# Side-chain replacements in a nanobody designed against S-adenosylmethionine decarboxylase

The target was the S-adenosylmethionine decarboxylase proenzyme from Planctomycetota: MALLGKHIILEMKGCCRDIINNVSSVKNILEKATEISNATLVDVICHHFSPYGITGVAILAESHISIHTWPEHEYAAVDIFLCGSTMNPHNAASYISQAFHAKETFTMELRRGDFLLHEAENSLPSIYP

The starting nanobody, numbered sequentially rather than by an antibody scheme, was: EVQLVESGGRLVRTGGSLRLSCAASGDTSNVLFMGWFRQAPGKEREVVAEIGVRTGTTWHADFVKGRFTISRDNAKNTVYLQMNSLKPEDTAVYYCAALGIGSSGRATYHWGQGTQVTVSS

Folding the sequences together gives this model.
Amino acid sequence: MALLGKHIILEMKGCCRDIINNVSSVKNILEKATEISNATLVDVICHHFSPYGITGVAILAESHISIHTWPEHEYAAVDIFLCGSTMNPHNAASYISQAFHAKETFTMELRRGDFLLHEAENSLPSIYP
Amino acid sequence: EVQLVESGGRLVRTGGSLRLSCAASGDTSNVLFMGWFRQAPGKEREVVAEIGVRTGTTWHADFVKGRFTISRDNAKNTVYLQMNSLKPEDTAVYYCAALGIGSSGRATYHWGQGTQVTVSS
């Protein structure tokens, strides 16, 4: 059985302050990231926290892309969750990093639904401490 | 590889109009967006307007909204930037850009050499 989804956690340092604090820019970047990942956009909702910071979510047929920005730290945190086998969340992460002019990035990929794939054959590792 | 050739940059007076053109050639099969960026001396390159190659959807930066219009001729693989009501602040080198996905899956911008737009008082 294929994975239910891939979840990319993207950390971006050294972002352009003006871009990560601009609602029109963030919304456009999320919309383009959706097309780049081969996903289907349902809606984009962004909220600007005066004077600094944006939370944005692209609602996708295949899941979501979300962002929160801290212009005062030149930092943004993104999660990209895509559940289609034809989707490529790494394409979206690469684009987003370039679009915000991030000087440094860190990514981590999580497999979603893996817990369900192991249920019949063996014990899963504990996910509680 | 995509090749981009810009044209149309010149000196114009405040309030004037100008149309930039960018012809794309070479391997354009993986290009998803085309657009225009600009760079004034001492500033970072910034996006002005973009158009989706497949969708035709356009986006314009707030600082040019209502004054600049991006368009594309699909048959000629050419994008245009119609620039109206020009201001001295619009003075910059304007770059055509194409955003494509390479074989590695990485989104990559391809750039033209740039065309100078100068807006005088």

Every binding outcome below was calculated from the interface of a predicted structure, and nothing was measured.

## Step 1: I101L

Replacing I101 in the binder's CDR3 with leucine was predicted to be neutral, and the parent sequence stayed unchanged. Isoleucine had rested against target N91, whereas leucine only grazed target I36 and N91. A hydrogen bond from binder E44 to target H101 also disappeared, which suggested that neither original contact was decisive.

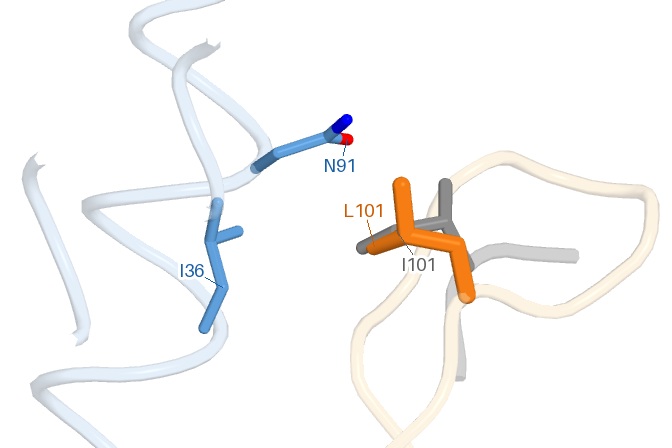
I101L is shown beside target I36 and N91, with the old side chain in gray, the new one in orange and target residues in blue. Each close-up shows one of several predicted models, with close polar atoms joined by dashes; the discussion ignores those that don't recur across predictions.

## Step 2: F33H

The CDR1 replacement F33H was predicted to weaken binding greatly and was dropped. Phenylalanine had lain against target K32 and E35, but with histidine the nanobody could not be placed reliably. Lysine and glutamate have hydrocarbon stems beneath their charged tips, and these probably suited a hydrophobic neighbor better than a polar ring.

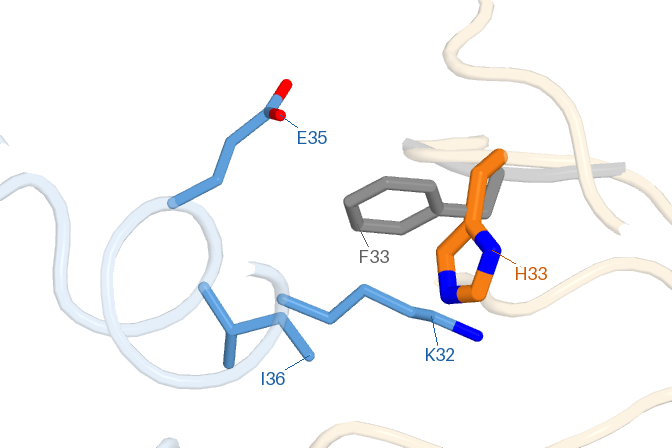
F33H is laid onto the earlier design's pose, near target K32, E35 and I36.

## Step 3: M34R and L99F

Together, M34R in CDR1 and L99F in CDR3 were favored by the calculation, and both entered the parent sequence. Binder position 34 had no consistent target contact before or after. At position 99, leucine had met only target Y95, while the larger phenylalanine reached target I36 as well.

The nanobody also shifted. Its T55 gained packing and a hydrogen bond with target E35, its W59 switched hydrogen-bond partners from target S24 to E31, and its E50 lost a hydrogen bond to target N28. Fuller hydrophobic packing was a plausible explanation, but this step did not separate the two replacements.

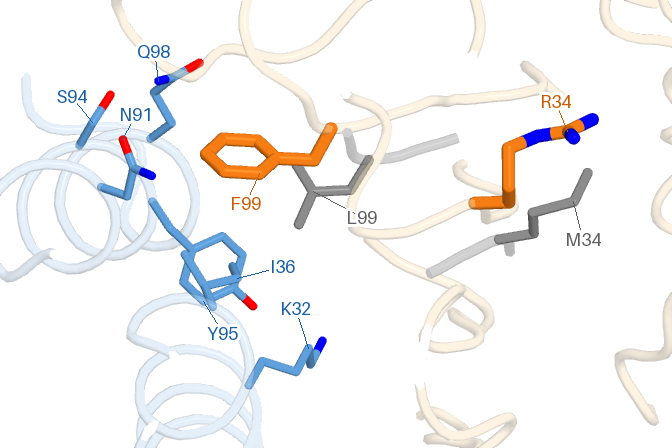
L99F and M34R are shown with target K32, I36, N91, S94, Y95 and Q98.

## Step 4: A107V

A107V, in CDR3, was expected to hurt badly and was not kept. Alanine had nestled against target N91 while its backbone formed hydrogen bonds with target S94 and Q98. Valine gave no dependable model of the complex. Because it branches at the beta carbon, right beside the main chain, it may have disturbed that close backbone approach.

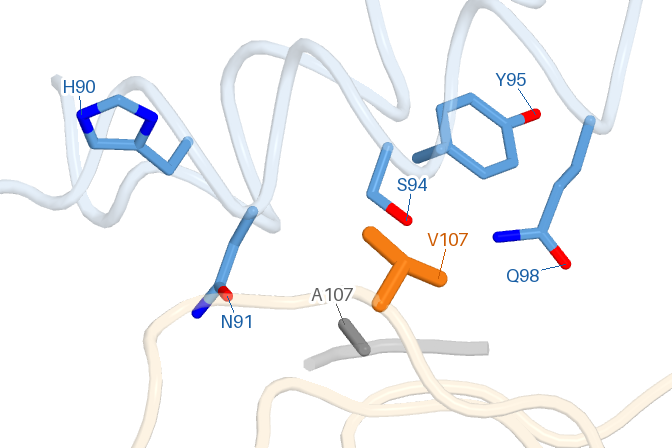
A107V is placed on the earlier design's pose, near target N91, S94, Y95 and Q98.

## Step 5: W59Q

The calculation strongly disfavored W59Q in CDR2, so tryptophan stayed. Its broad ring had covered N28, E31 and K32 on a target helix and donated a hydrogen bond to E31. With glutamine, the binding arrangement became uncertain. Glutamine can also donate hydrogen bonds, so the missing ingredient was probably the large, flat surface.

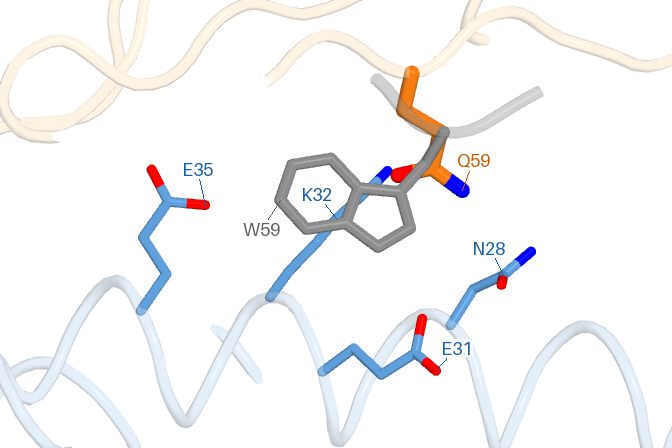
W59Q is shown with target N28, E31, K32 and E35.

## Step 6: G52A

Adding a methyl group in CDR2 through G52A was predicted to strengthen binding, and the replacement was carried forward. Glycine had scarcely reached target E35, whereas alanine sat against it. The methyl probably filled a small gap, and it may also have made the loop less flexible.

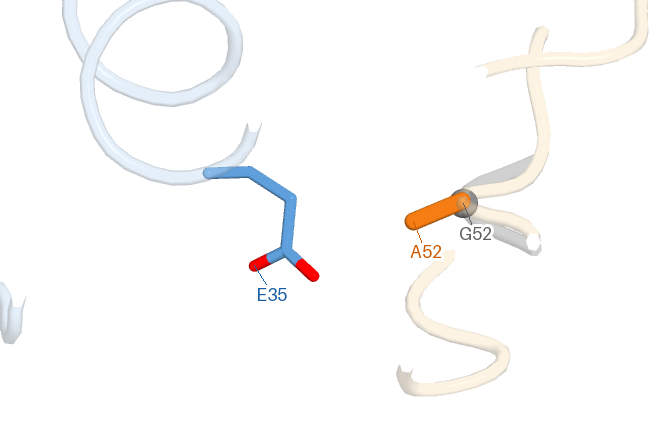
G52A is shown next to target E35.

## Step 7: I101V and Y109R

The CDR3 pair I101V and Y109R was predicted to be highly deleterious, and neither was retained. Binder position 101 remained marginal, with valine brushing target N91 and S94. Binder Y109 had leaned on target Y95 and Q98 and made a backbone hydrogen bond to Q98, but arginine only skimmed both residues.

Elsewhere, binder F99 gained contact with target Q98, while binder E44 lost its hold on target H101 and binder E50 its packing against target K32. Losing the aromatic ring seemed the likelier cause, although neither replacement was tested alone.

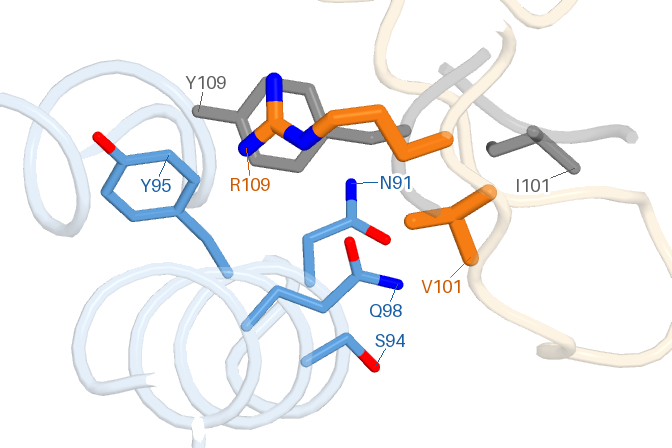
Y109R and I101V are shown with target N91, S94, Y95 and Q98.

## Step 8: R54H and A107H

Introducing R54H in CDR2 with A107H in CDR3 was predicted to be harmful, and the parent sequence was left alone. Binder R54 had formed a salt bridge with target E35. Histidine, shorter and mostly uncharged, found no lasting partner there.

Binder H107 preserved the backbone hydrogen bonds to target S94 and Q98 but lost alanine's packing against N91, and binder E44 no longer rested on target H101. A larger residue without a beta branch could evidently keep those backbone bonds. The penalty could not be divided between the replacements.

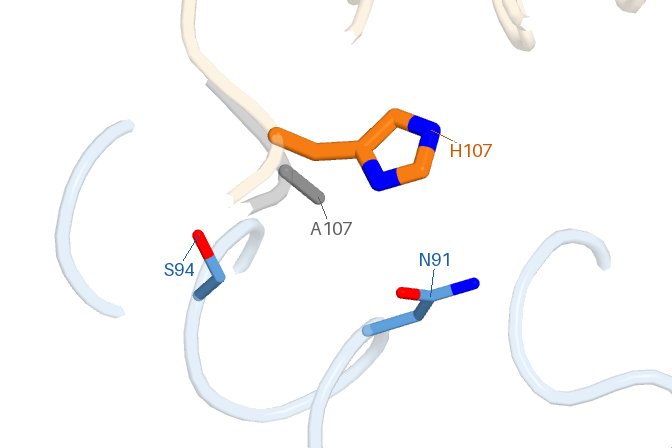
A107H is shown beside target N91 and S94.

## Step 9: R54W and T108D

Combining R54W in CDR2 with T108D in CDR3 was expected to hurt severely, and both were discarded. The old residues had supplied the salt bridge to target E35 and a hydrogen bond to target Q98, respectively. The variant yielded no trustworthy complex. The lost positive charge, the bulky ring or the new negative charge could each have contributed.

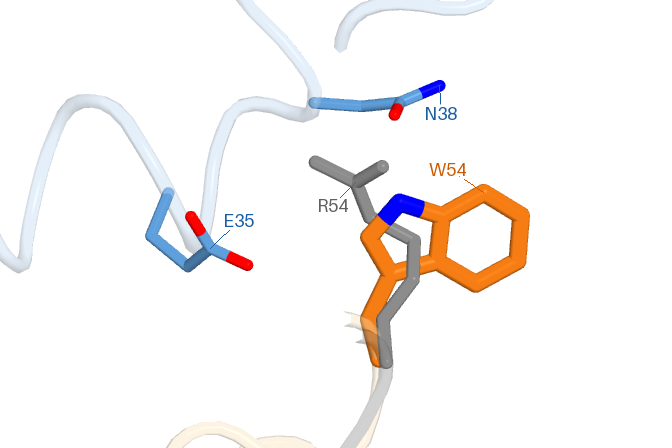
R54W is overlaid on the earlier design's pose, near target E35 and N38.

## Step 10: F99A

Trimming a CDR3 side chain through F99A was predicted to weaken binding, so phenylalanine remained. Its ring had spanned target I36 and Y95, while alanine had no stable contact.

The nanobody moved, bringing its R54 against target N38 and into a hydrogen bond with the target A39 backbone, and its I101 against target I36. Binder E44 let go of target H101, and binder E50 lost its packing against target K32. This single replacement supported the inference that the ring had contributed in step 3.

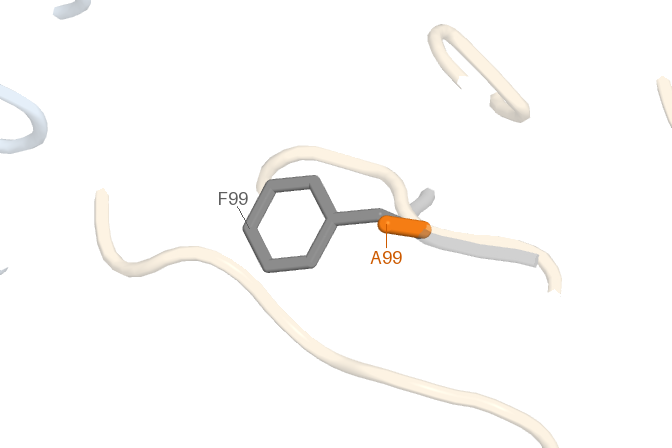
F99A is shown with the old binder laid onto the new pose and no target residue close enough to be drawn.

## Step 11: A107T

A107T in CDR3 was heavily disfavored by the calculation and was set aside. Where alanine had fitted against target N91, with its backbone bonded to S94 and Q98, threonine left the nanobody's placement unresolved. Threonine and valine differ in polarity but share a beta branch, which histidine lacks. Shape near the backbone therefore seemed to matter more than overall size.

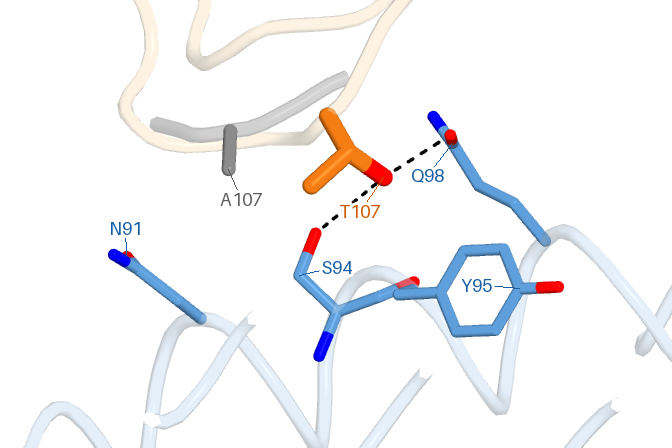
A107T is shown with target N91, S94, Y95 and Q98.

## Step 12: E50M

The CDR2 replacement E50M was predicted to be very harmful and was not adopted. Glutamate had lain alongside target K32 and formed a salt bridge with it. Methionine has a similar reach but no charge, and it produced no convincing bound arrangement, suggesting that the charge pairing mattered.

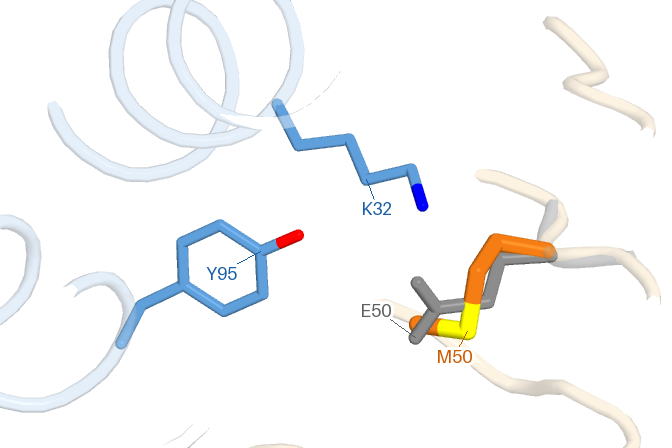
E50M is laid onto the earlier design's pose, near target K32 and Y95.

## Step 13: E50D

At the same position, E50D was predicted to weaken binding sharply, and glutamate was retained. Aspartate preserved the negative charge, yet the complex could not be modelled with confidence. Being one methylene shorter, it may have fallen short of target K32. Together, the two variants implied a need for both charge and length.

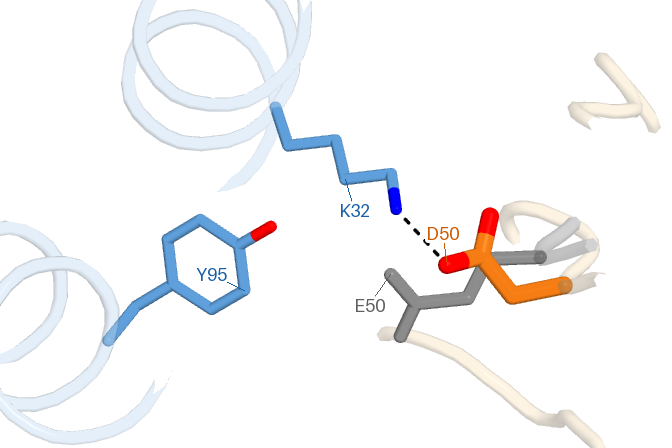
E50D is shown beside target K32 and Y95.

## Step 14: F33L

F33L in CDR1 was predicted to be beneficial and joined the parent sequence. By this stage, phenylalanine contacted target K32, E35, I36 and Y95. Leucine kept all of these except E35, so the contacts alone did not explain the gain. Considered alongside F33H, the result suggested that hydrophobic character mattered here and that an aromatic ring was unnecessary.

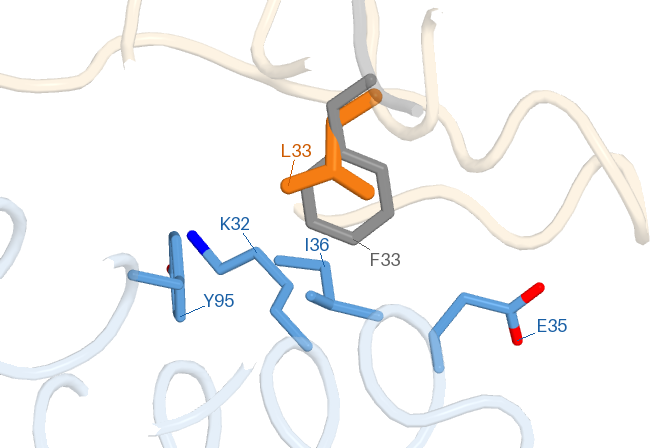
F33L is shown with target K32, E35, I36 and Y95.

## Step 15: R54L

R54L in CDR2 was predicted to be strongly deleterious, so arginine stayed. Leucine could not reproduce the salt bridge to target E35, and no reliable complex emerged. Unlike the earlier replacements at this position, it was made alone, giving the clearest evidence that the long, positive side chain was valuable.

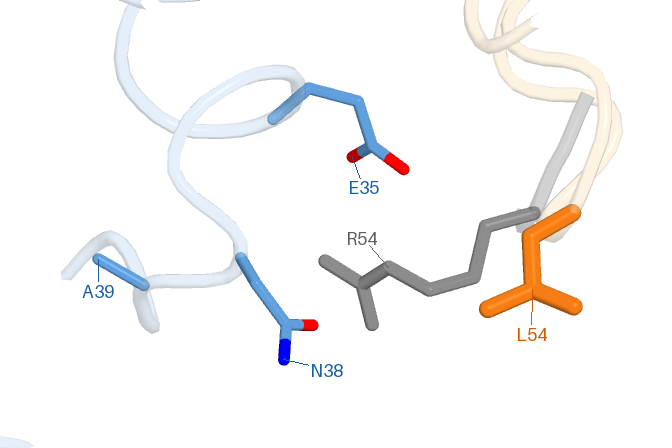
R54L is placed on the earlier design's pose, near target E35, N38 and A39.

## The final design and what the target favored

The best design carried F33L, M34R, G52A and L99F, and was predicted to bind far better than the starting nanobody, with a confidently modelled interface. Its sequence was: EVQLVESGGRLVRTGGSLRLSCAASGDTSNVLLRGWFRQAPGKEREVVAEIAVRTGTTWHADFVKGRFTISRDNAKNTVYLQMNSLKPEDTAVYYCAAFGIGSSGRATYHWGQGTQVTVSS

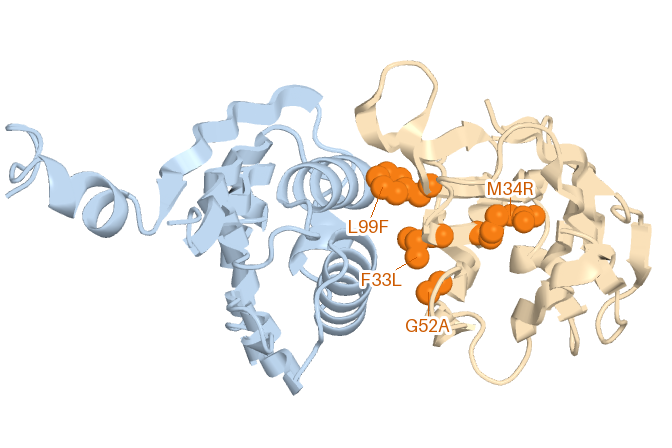
The whole final complex is shown with the target in pale blue, the binder in pale orange and the side chains that differ from the start as orange spheres.

The predictions favored hydrophobic side chains over target I36 and Y95, with leucine at binder position 33 and phenylalanine at 99. Along the target helix bearing N28, E31, K32 and E35, they favored the binder's broad W59 ring, a small methyl at its position 52, and two long, charged side chains: E50 facing target K32 and R54 facing target E35.

Against the target helix bearing N91, S94, Y95 and Q98, the preferred binder used backbone hydrogen bonds from A107 and Y109, probably helped by the tyrosine ring. Binder position 101 tolerated leucine, while the contribution of R34 remained unknown.

The calculations argued against polar histidine at binder position 33, beta branching at 107, removing the rings at 59 or 99, shortening or neutralizing E50, and giving up the positive charge at 54.